Design review of a minibinder against UPF0235 protein E6K63_04520

This site on UPF0235 protein E6K63_04520, from Nitrospirota, posed a problem of mixed chemistry. Its nonpolar side chains and glycine-containing loops lay among acidic, basic and hydroxyl groups, so a binder had to cover greasy surface without stranding polar neighbors. All structures here were computed, and every effect on binding is a prediction drawn from them rather than a measurement.

Target sequence, possibly a single domain of the protein: MSRSSVRDSPEGAVLTVQVQPKAARTEYMGTHGDALKFRVAAPPVEGAANEALRSFLAQRFGLSKGAVVVRAGLASRRKQVLLTGVPASLVRDVLPDRPSRSESRGGNRLRDTAV

Starting binder, 92 residues: PPPLSVAELEALFRRFSALWDELSRAARAEGVSAAEILRAARRVPVDPRRPPREQFEELERRFREGSPPERARYVRAMMRLAFFALRARRRQ

The two are predicted to dock like this:
């Protein structure tokens, strides 16, 4: 259990994230060191990686995009991301240290039913 | 309604985390991913104009009385409620 990668704050869970750009698809790769590692399918244009990461996390947690905030490292592969209103314990269950194939995959459209 | 204080929000987050841990543990005992149950749960509406403490207490009560599928619904509603409560506080 890595406390440095996911922690509680008064606003929600703060995630330390390491981004690997120019991937074929956006995927969660598990905990690498003190960070949650993601491969991101985004072109090499400013902000595209941040938006792909925000979309992935919003879909994974069932949050609006406004609830997912890149707090630091906007131009860095190493970022801090706030999940507004989400406890750290929930994040650790949804983004486990060693994810299964299904827990790694981008997009959870199979579980995103209209309601 | 007045926004929640930092101490009140922290207390709600602690309670929310405990409810999630309970649901997650129960799901694992059944061999089911808690994340999958949470994502599949039907949405329960929340009203951002009502006092958030009142609504959270209602959601927790229903969580305690509900079957496991219903519990996931209330956890999803609690996340939405927390988001609105935090947003209202930021306006200050």
């Amino acid at each position: 259990m890595s406390r440095s990668s996911v922690r509680d704050s008064p606003e929600g869970a703060v995630l330390t994230v390491q981004v690997q750009p120019k991937a074929a698809r956006t995927e969660y790769m598990g905990t690498h060191g003190d960070a949650l590692k993601f491969r991101v399918a985004a072109p090499p244009v400013e902000g595209a990686a941040n938006e792909a990461l925000r979309s992935f996390l919003a879909q994974r947690f069932g949050l609006s995009k406004g609830a997912v905030v890149v707090r630091a490292g906007l131009a860095s592969r190493r970022k801090q991301v706030l999940l507004t209103g989400v406890p750290a314990s929930l994040v650790r269950d949804v983004l486990p240290d060693r994810p299964s194939r299904s827990e790694s995959r981008g997009g959870n459209r199979l579980r995103d039913t209209a309601v | 309604p007045p926004p929640l204080s930092v101490a009140e929000l922290e207390a709600l987050f602690r309670r929310f985390s405990a409810l999630w841990d309970e649901l997650s543990r129960a799901a694992r005992a059944e061999g089911v991913s808690a994340a999958e149950i949470l994502r599949a749960a039907r949405r329960v509406p929340v009203d951002p104009r009502r006092p958030p403490r009142e609504q959270f207490e209602e959601l927790e009560r229903r969580f305690r009385e509900g079957s496991p599928p219903e519990r996931a619904r209330y956890v999803r509603a609690m996340m939405r409620l927390a988001f609105f409560a935090l947003r209202a506080r930021r306006r200050q």

The starting design met the target with helices 1, 2 and 4. Each step was made on the baseline, the best design up to that point, and every substitution was in the binder.

Step 1. Relative to the baseline, F13W seemed to disfavor complex formation in the model. F13, in helix 1, had rested against target E11 and G85. Tryptophan hydrogen-bonded to the backbone of target P10 and touched G12, G85, V86 and P87, while binder S17 lost contact with target P87. The larger ring may have disturbed the helix's seating despite its wider reach. F13 was kept.

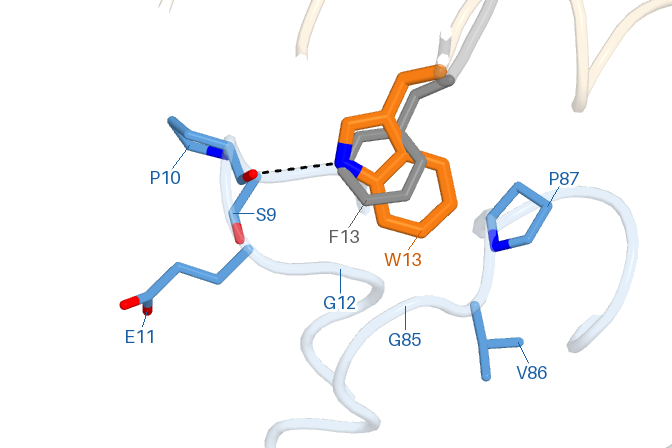
F13W beside target P10, E11, G85 and P87, with the old side chain gray, the new one orange and target residues blue. These views use one predicted model apiece and draw its polar contacts as dashes; some don't hold up in repeat predictions, and the text doesn't count them.

Step 2. R39E was expected to come out level with the baseline. R39, in helix 2, had leaned on target R111, its positive charge close to both that arginine and R60. Glutamate removed the apparent repulsion but only grazed target N108, and the salt bridge from binder R28 to target D93 disappeared. These changes may have offset each other, and R39 stayed.

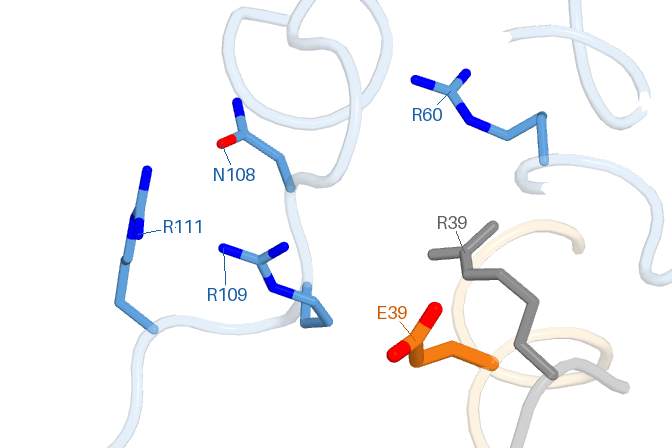
R39E with target R60, N108, R109 and R111.

Step 3. The likely effect of W20R was much weaker predicted binding. W20, in helix 1, had covered target L90 and D93 and hydrogen-bonded to the aspartate. Arginine could in principle pair with that acid, but the variant had no reliable placement on the target. A flexible cation was probably a poor replacement for a broad ring over leucine, and W20 was retained.

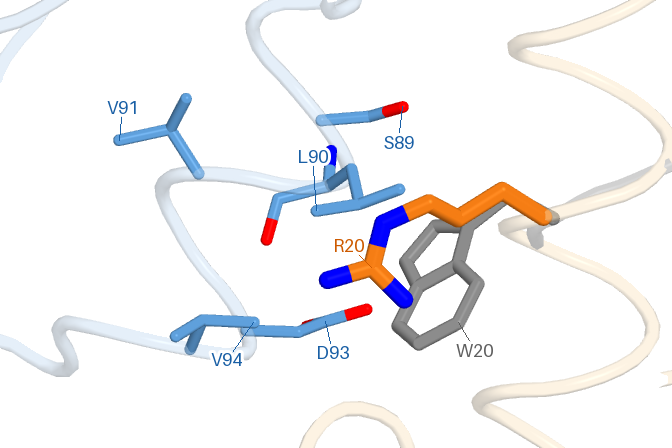
W20R, with the variant laid onto the earlier design's pose, near target S89, L90, D93 and V94.

Step 4. For W20L, the predicted call was sharply reduced binding. Leucine kept the position nonpolar but lacked the flat face and ring NH that tryptophan had offered target L90 and D93. Again the model found no dependable arrangement, and the substitution was dropped. Together with step 3, this suggested that neither hydrogen-bond donors nor hydrophobicity alone sufficed here.

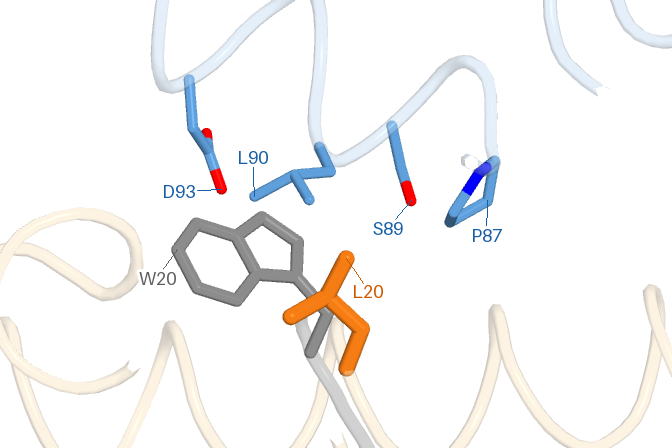
W20L with target P87, S89, L90 and D93.

Step 5. R39T seemed to leave modeled complex formation about where the baseline had it. The short, neutral threonine gave up the contact with target R111, escaped the like charges of R60 and R111, and found no lasting partner. The arginine apparently contributed little on balance, and the baseline was unchanged.

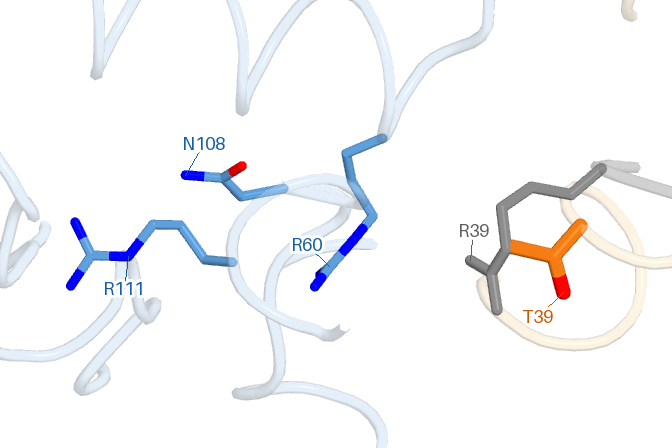
R39T with target R60, N108 and R111.

Step 6. S17T, S24N and R39D together were predicted to fall far behind the baseline. In helix 1, S17 had touched target P87 and hydrogen-bonded to S89, while S24 had hydrogen-bonded to target D93. Larger replacements may have spoiled those close fits, and aspartate, which replaced the charge facing the target's arginines, tends to destabilize helices. With no trustworthy complex to inspect, no single substitution could be blamed, and all were discarded.

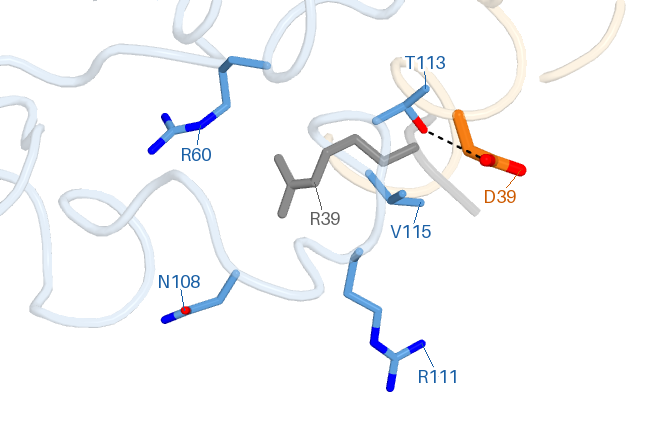
R39D, one of this step's substitutions, with target R60, N108 and R111.

Step 7. The likely result of combining W20N, R39D and M79H was far weaker binding in the prediction. Asparagine removed the ring over target L90, aspartate reversed the charge near target R111, and histidine put a polar group where M79, in helix 4, had met target V86. The binder's position became uncertain. Losing W20 was a plausible cause given steps 3 and 4, though it was not isolated, and the baseline stood.

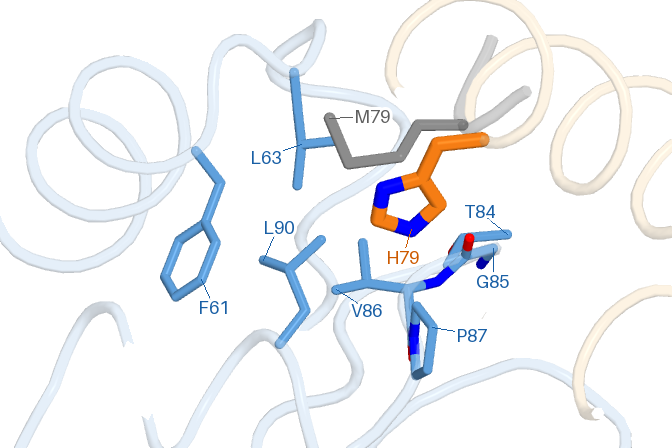
M79H, with the variant laid onto the earlier design's pose, near target F61, L63, V86 and L90.

Step 8. For F13E, A40G and M79A together, the predicted call was greatly reduced binding. Glutamate replaced a ring beside the acidic target E11, and alanine shortened the side chain that had reached target V86. A40 had no regular target contact, but glycine could have loosened helix 2. No credible complex emerged to separate these possibilities, and none of the substitutions was kept.

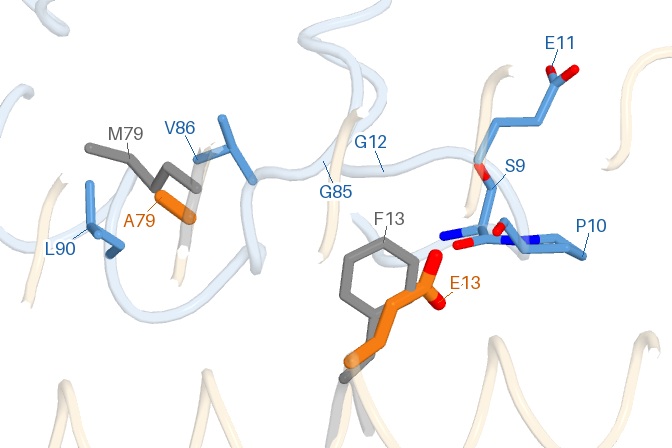
M79A and F13E, with the variant laid onto the earlier design's pose, near target E11, G85, V86 and L90.

Step 9. Relative to the baseline, A35V seemed to favor complex formation in the model. A35, in helix 2, had touched target V94, whereas valine lay against target R60 and E103. Its extra methyl groups may have reached the nonpolar stems of those charged side chains. This variant became the baseline.

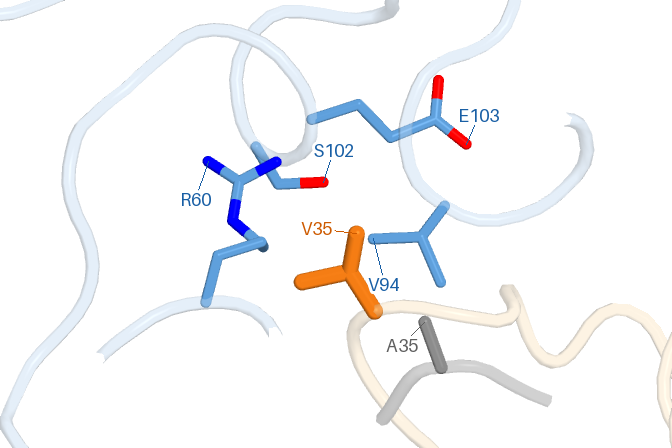
A35V with target R60, V94, S102 and E103.

Step 10. A40R was expected to finish far behind the baseline. Neither alanine nor arginine at this helix 2 position made steady contact with the target. Elsewhere, new contacts included binder L38 with target L110, while binder S17 left target P87 and binder R28 lost its salt bridge to target D93. These shifts did not clearly explain so large a loss, though an indirect effect on the helices was possible. A40 remained.

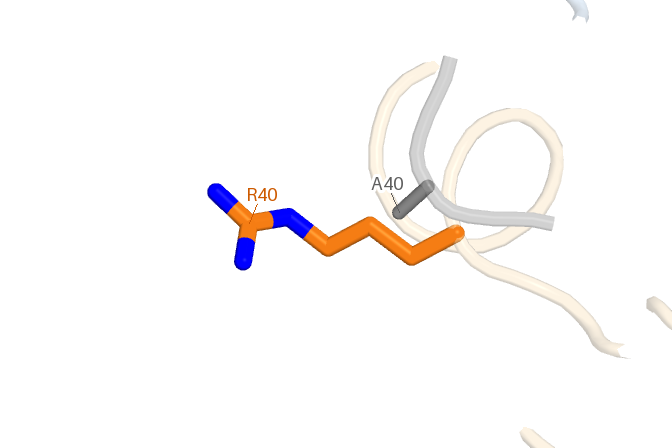
A40R, with no target residue close enough to be drawn.

Step 11. The likely effect of E57A, F83R and F84Y together was stronger predicted binding. In helix 4, F83 had lain against target G66, A67 and T84. Arginine kept the A67 and T84 contacts and hydrogen-bonded to target S64, which plausibly suited this partly polar patch. Binder positions 57, in helix 3, and 84 had no steady target contact before or after. Binder F16, W20 and L38 gained contacts with target L90, S89 and V94, respectively, while the losses included binder L86 against target T84 and the salt bridge from binder R90 to target E11. Credit belonged to the set, which became the baseline.

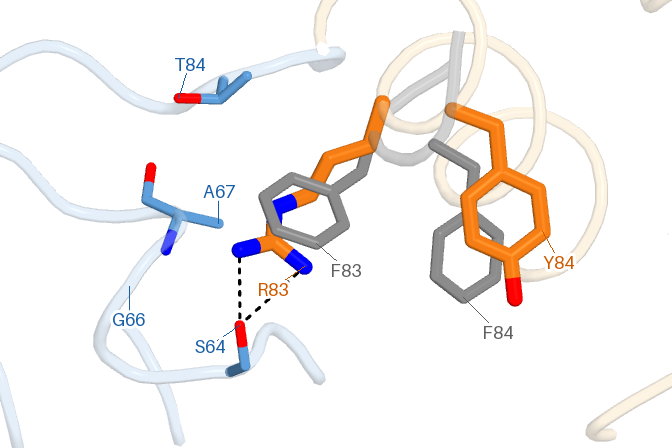
F83R and F84Y with target S64, G66, A67 and T84.

Step 12. For R39E on this baseline, the predicted call was reduced binding. R39 now rested against target L110, and glutamate did the same, so the contacts did not explain the decline. Since the same substitution had been neutral in step 2, its effect appeared to depend on the surrounding design. R39 stayed.

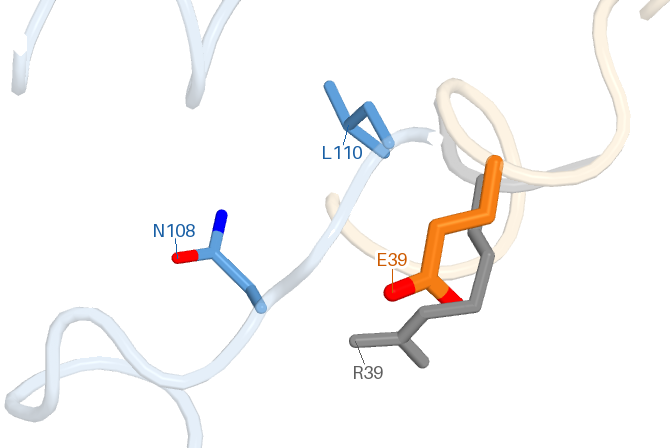
R39E with target N108 and L110.

Step 13. L86V seemed to favor modeled complex formation over the baseline. Leucine at this helix 4 position had touched target E11, and valine kept that contact while recovering the one with target T84. Binder F13 also reached target V86 and P87, although binder F16 left target L90. The shorter side chain may have let the neighboring helices settle closer to the target's loops. It was carried forward in the new baseline.

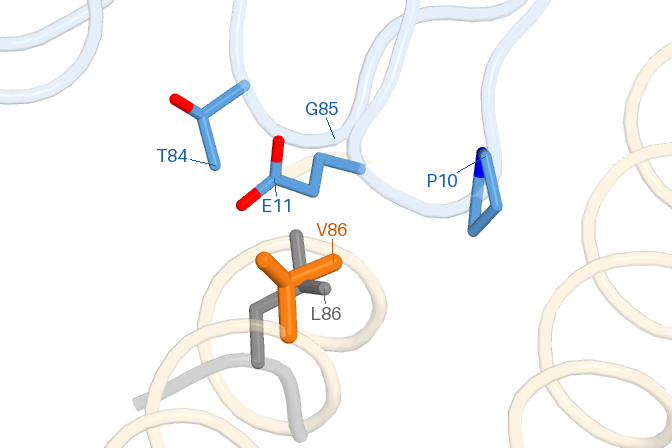
L86V with target P10, E11, T84 and G85.

Step 14. L9F, R39V and R43W together were predicted to land far behind the baseline. In helix 1, phenylalanine pressed against target P10, which L9 had only brushed. Valine at 39 met target R109 instead of L110, and loop position 43 had no consistent partner either way. Binder D21 and R89 gained hydrogen bonds to target S89 and the P10 backbone, respectively, but binder F13 lost target P10 and E11. The new ring at 9 may have displaced F13, though this was not tested alone. The set was dropped.

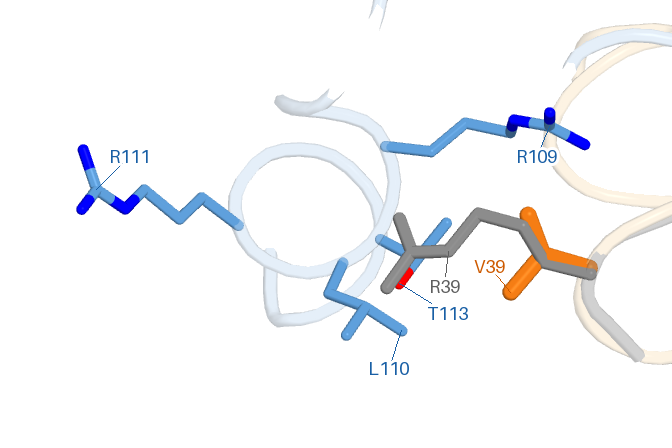
R39V, one of this step's substitutions, with target R109, L110 and R111.

Step 15. R43Y left predicted binding neither stronger nor weaker. This loop position made no persistent target contact as arginine or tyrosine, which probably explained why trading a charge for a ring mattered little. The baseline kept R43.

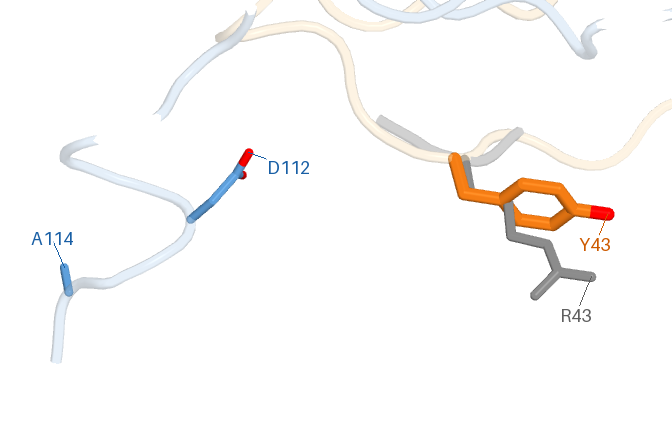
R43Y with target D112 and A114.

Step 16. For F13Y, the predicted call was no real change in binding. Tyrosine kept the phenylalanine's contacts with target P10, E11, G12, G85, V86 and P87, and added hydrogen bonds to the backbone of E11, G12 and G85. Those bonds may only have repaid the cost of taking a hydroxyl out of water. F13 was retained.

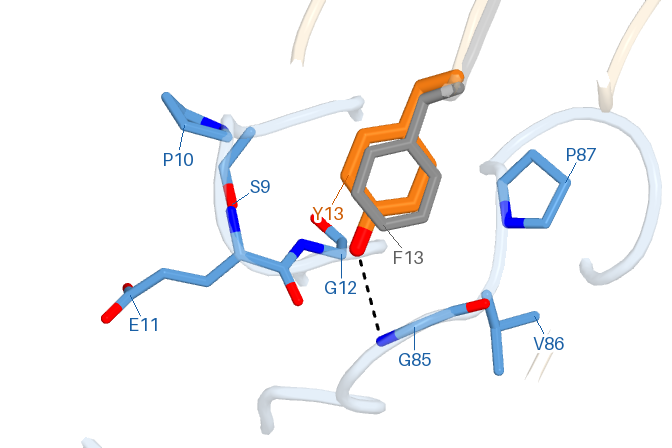
F13Y with target P10, E11, G12, G85, V86 and P87.

The best design overall came from step 13 and carried A35V, E57A, F83R, F84Y and L86V. It was predicted to bind far better than the start, with a confidently modeled interface.

Final sequence: PPPLSVAELEALFRRFSALWDELSRAARAEGVSAVEILRAARRVPVDPRRPPREQFAELERRFREGSPPERARYVRAMMRLARYAVRARRRQ

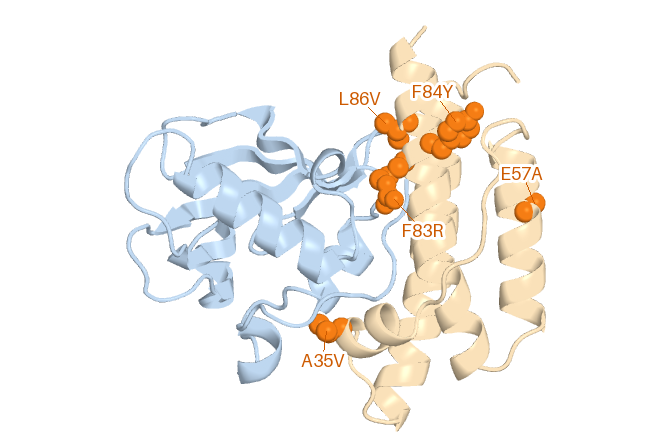
The whole final complex, with the target pale blue, the binder pale orange and side chains that differ from the start as orange spheres.

The predictions favored an interface built around aromatic residues in binder helix 1. Position 20 needed tryptophan, among the residues tried, to cover target L90 and hydrogen-bond to D93. Position 13 suited phenylalanine or tyrosine, lying across target P10 to G12 and G85 to P87. Around them, the final model retained binder S17 bonding to target S89, and binder S24 and R28 engaging target D93.

In binder helix 4, the predictions favored compact valine at 86 against target E11 and T84. Binder M79 covered target V86, R83 lay along target A67 and T84, and R90 again paired with target E11, though their individual contributions were not isolated. In helix 2, valine was preferred to alanine at 35, although its direct contacts did not persist in the final model, where binder L38 met target F61 and V94.

The predictions argued against replacing W20, enlarging F13 to tryptophan or putting arginine at binder position 40. They showed no gain from changing R39, even where its charge had looked mismatched, and additional hydrogen bonds alone did not reliably improve a design.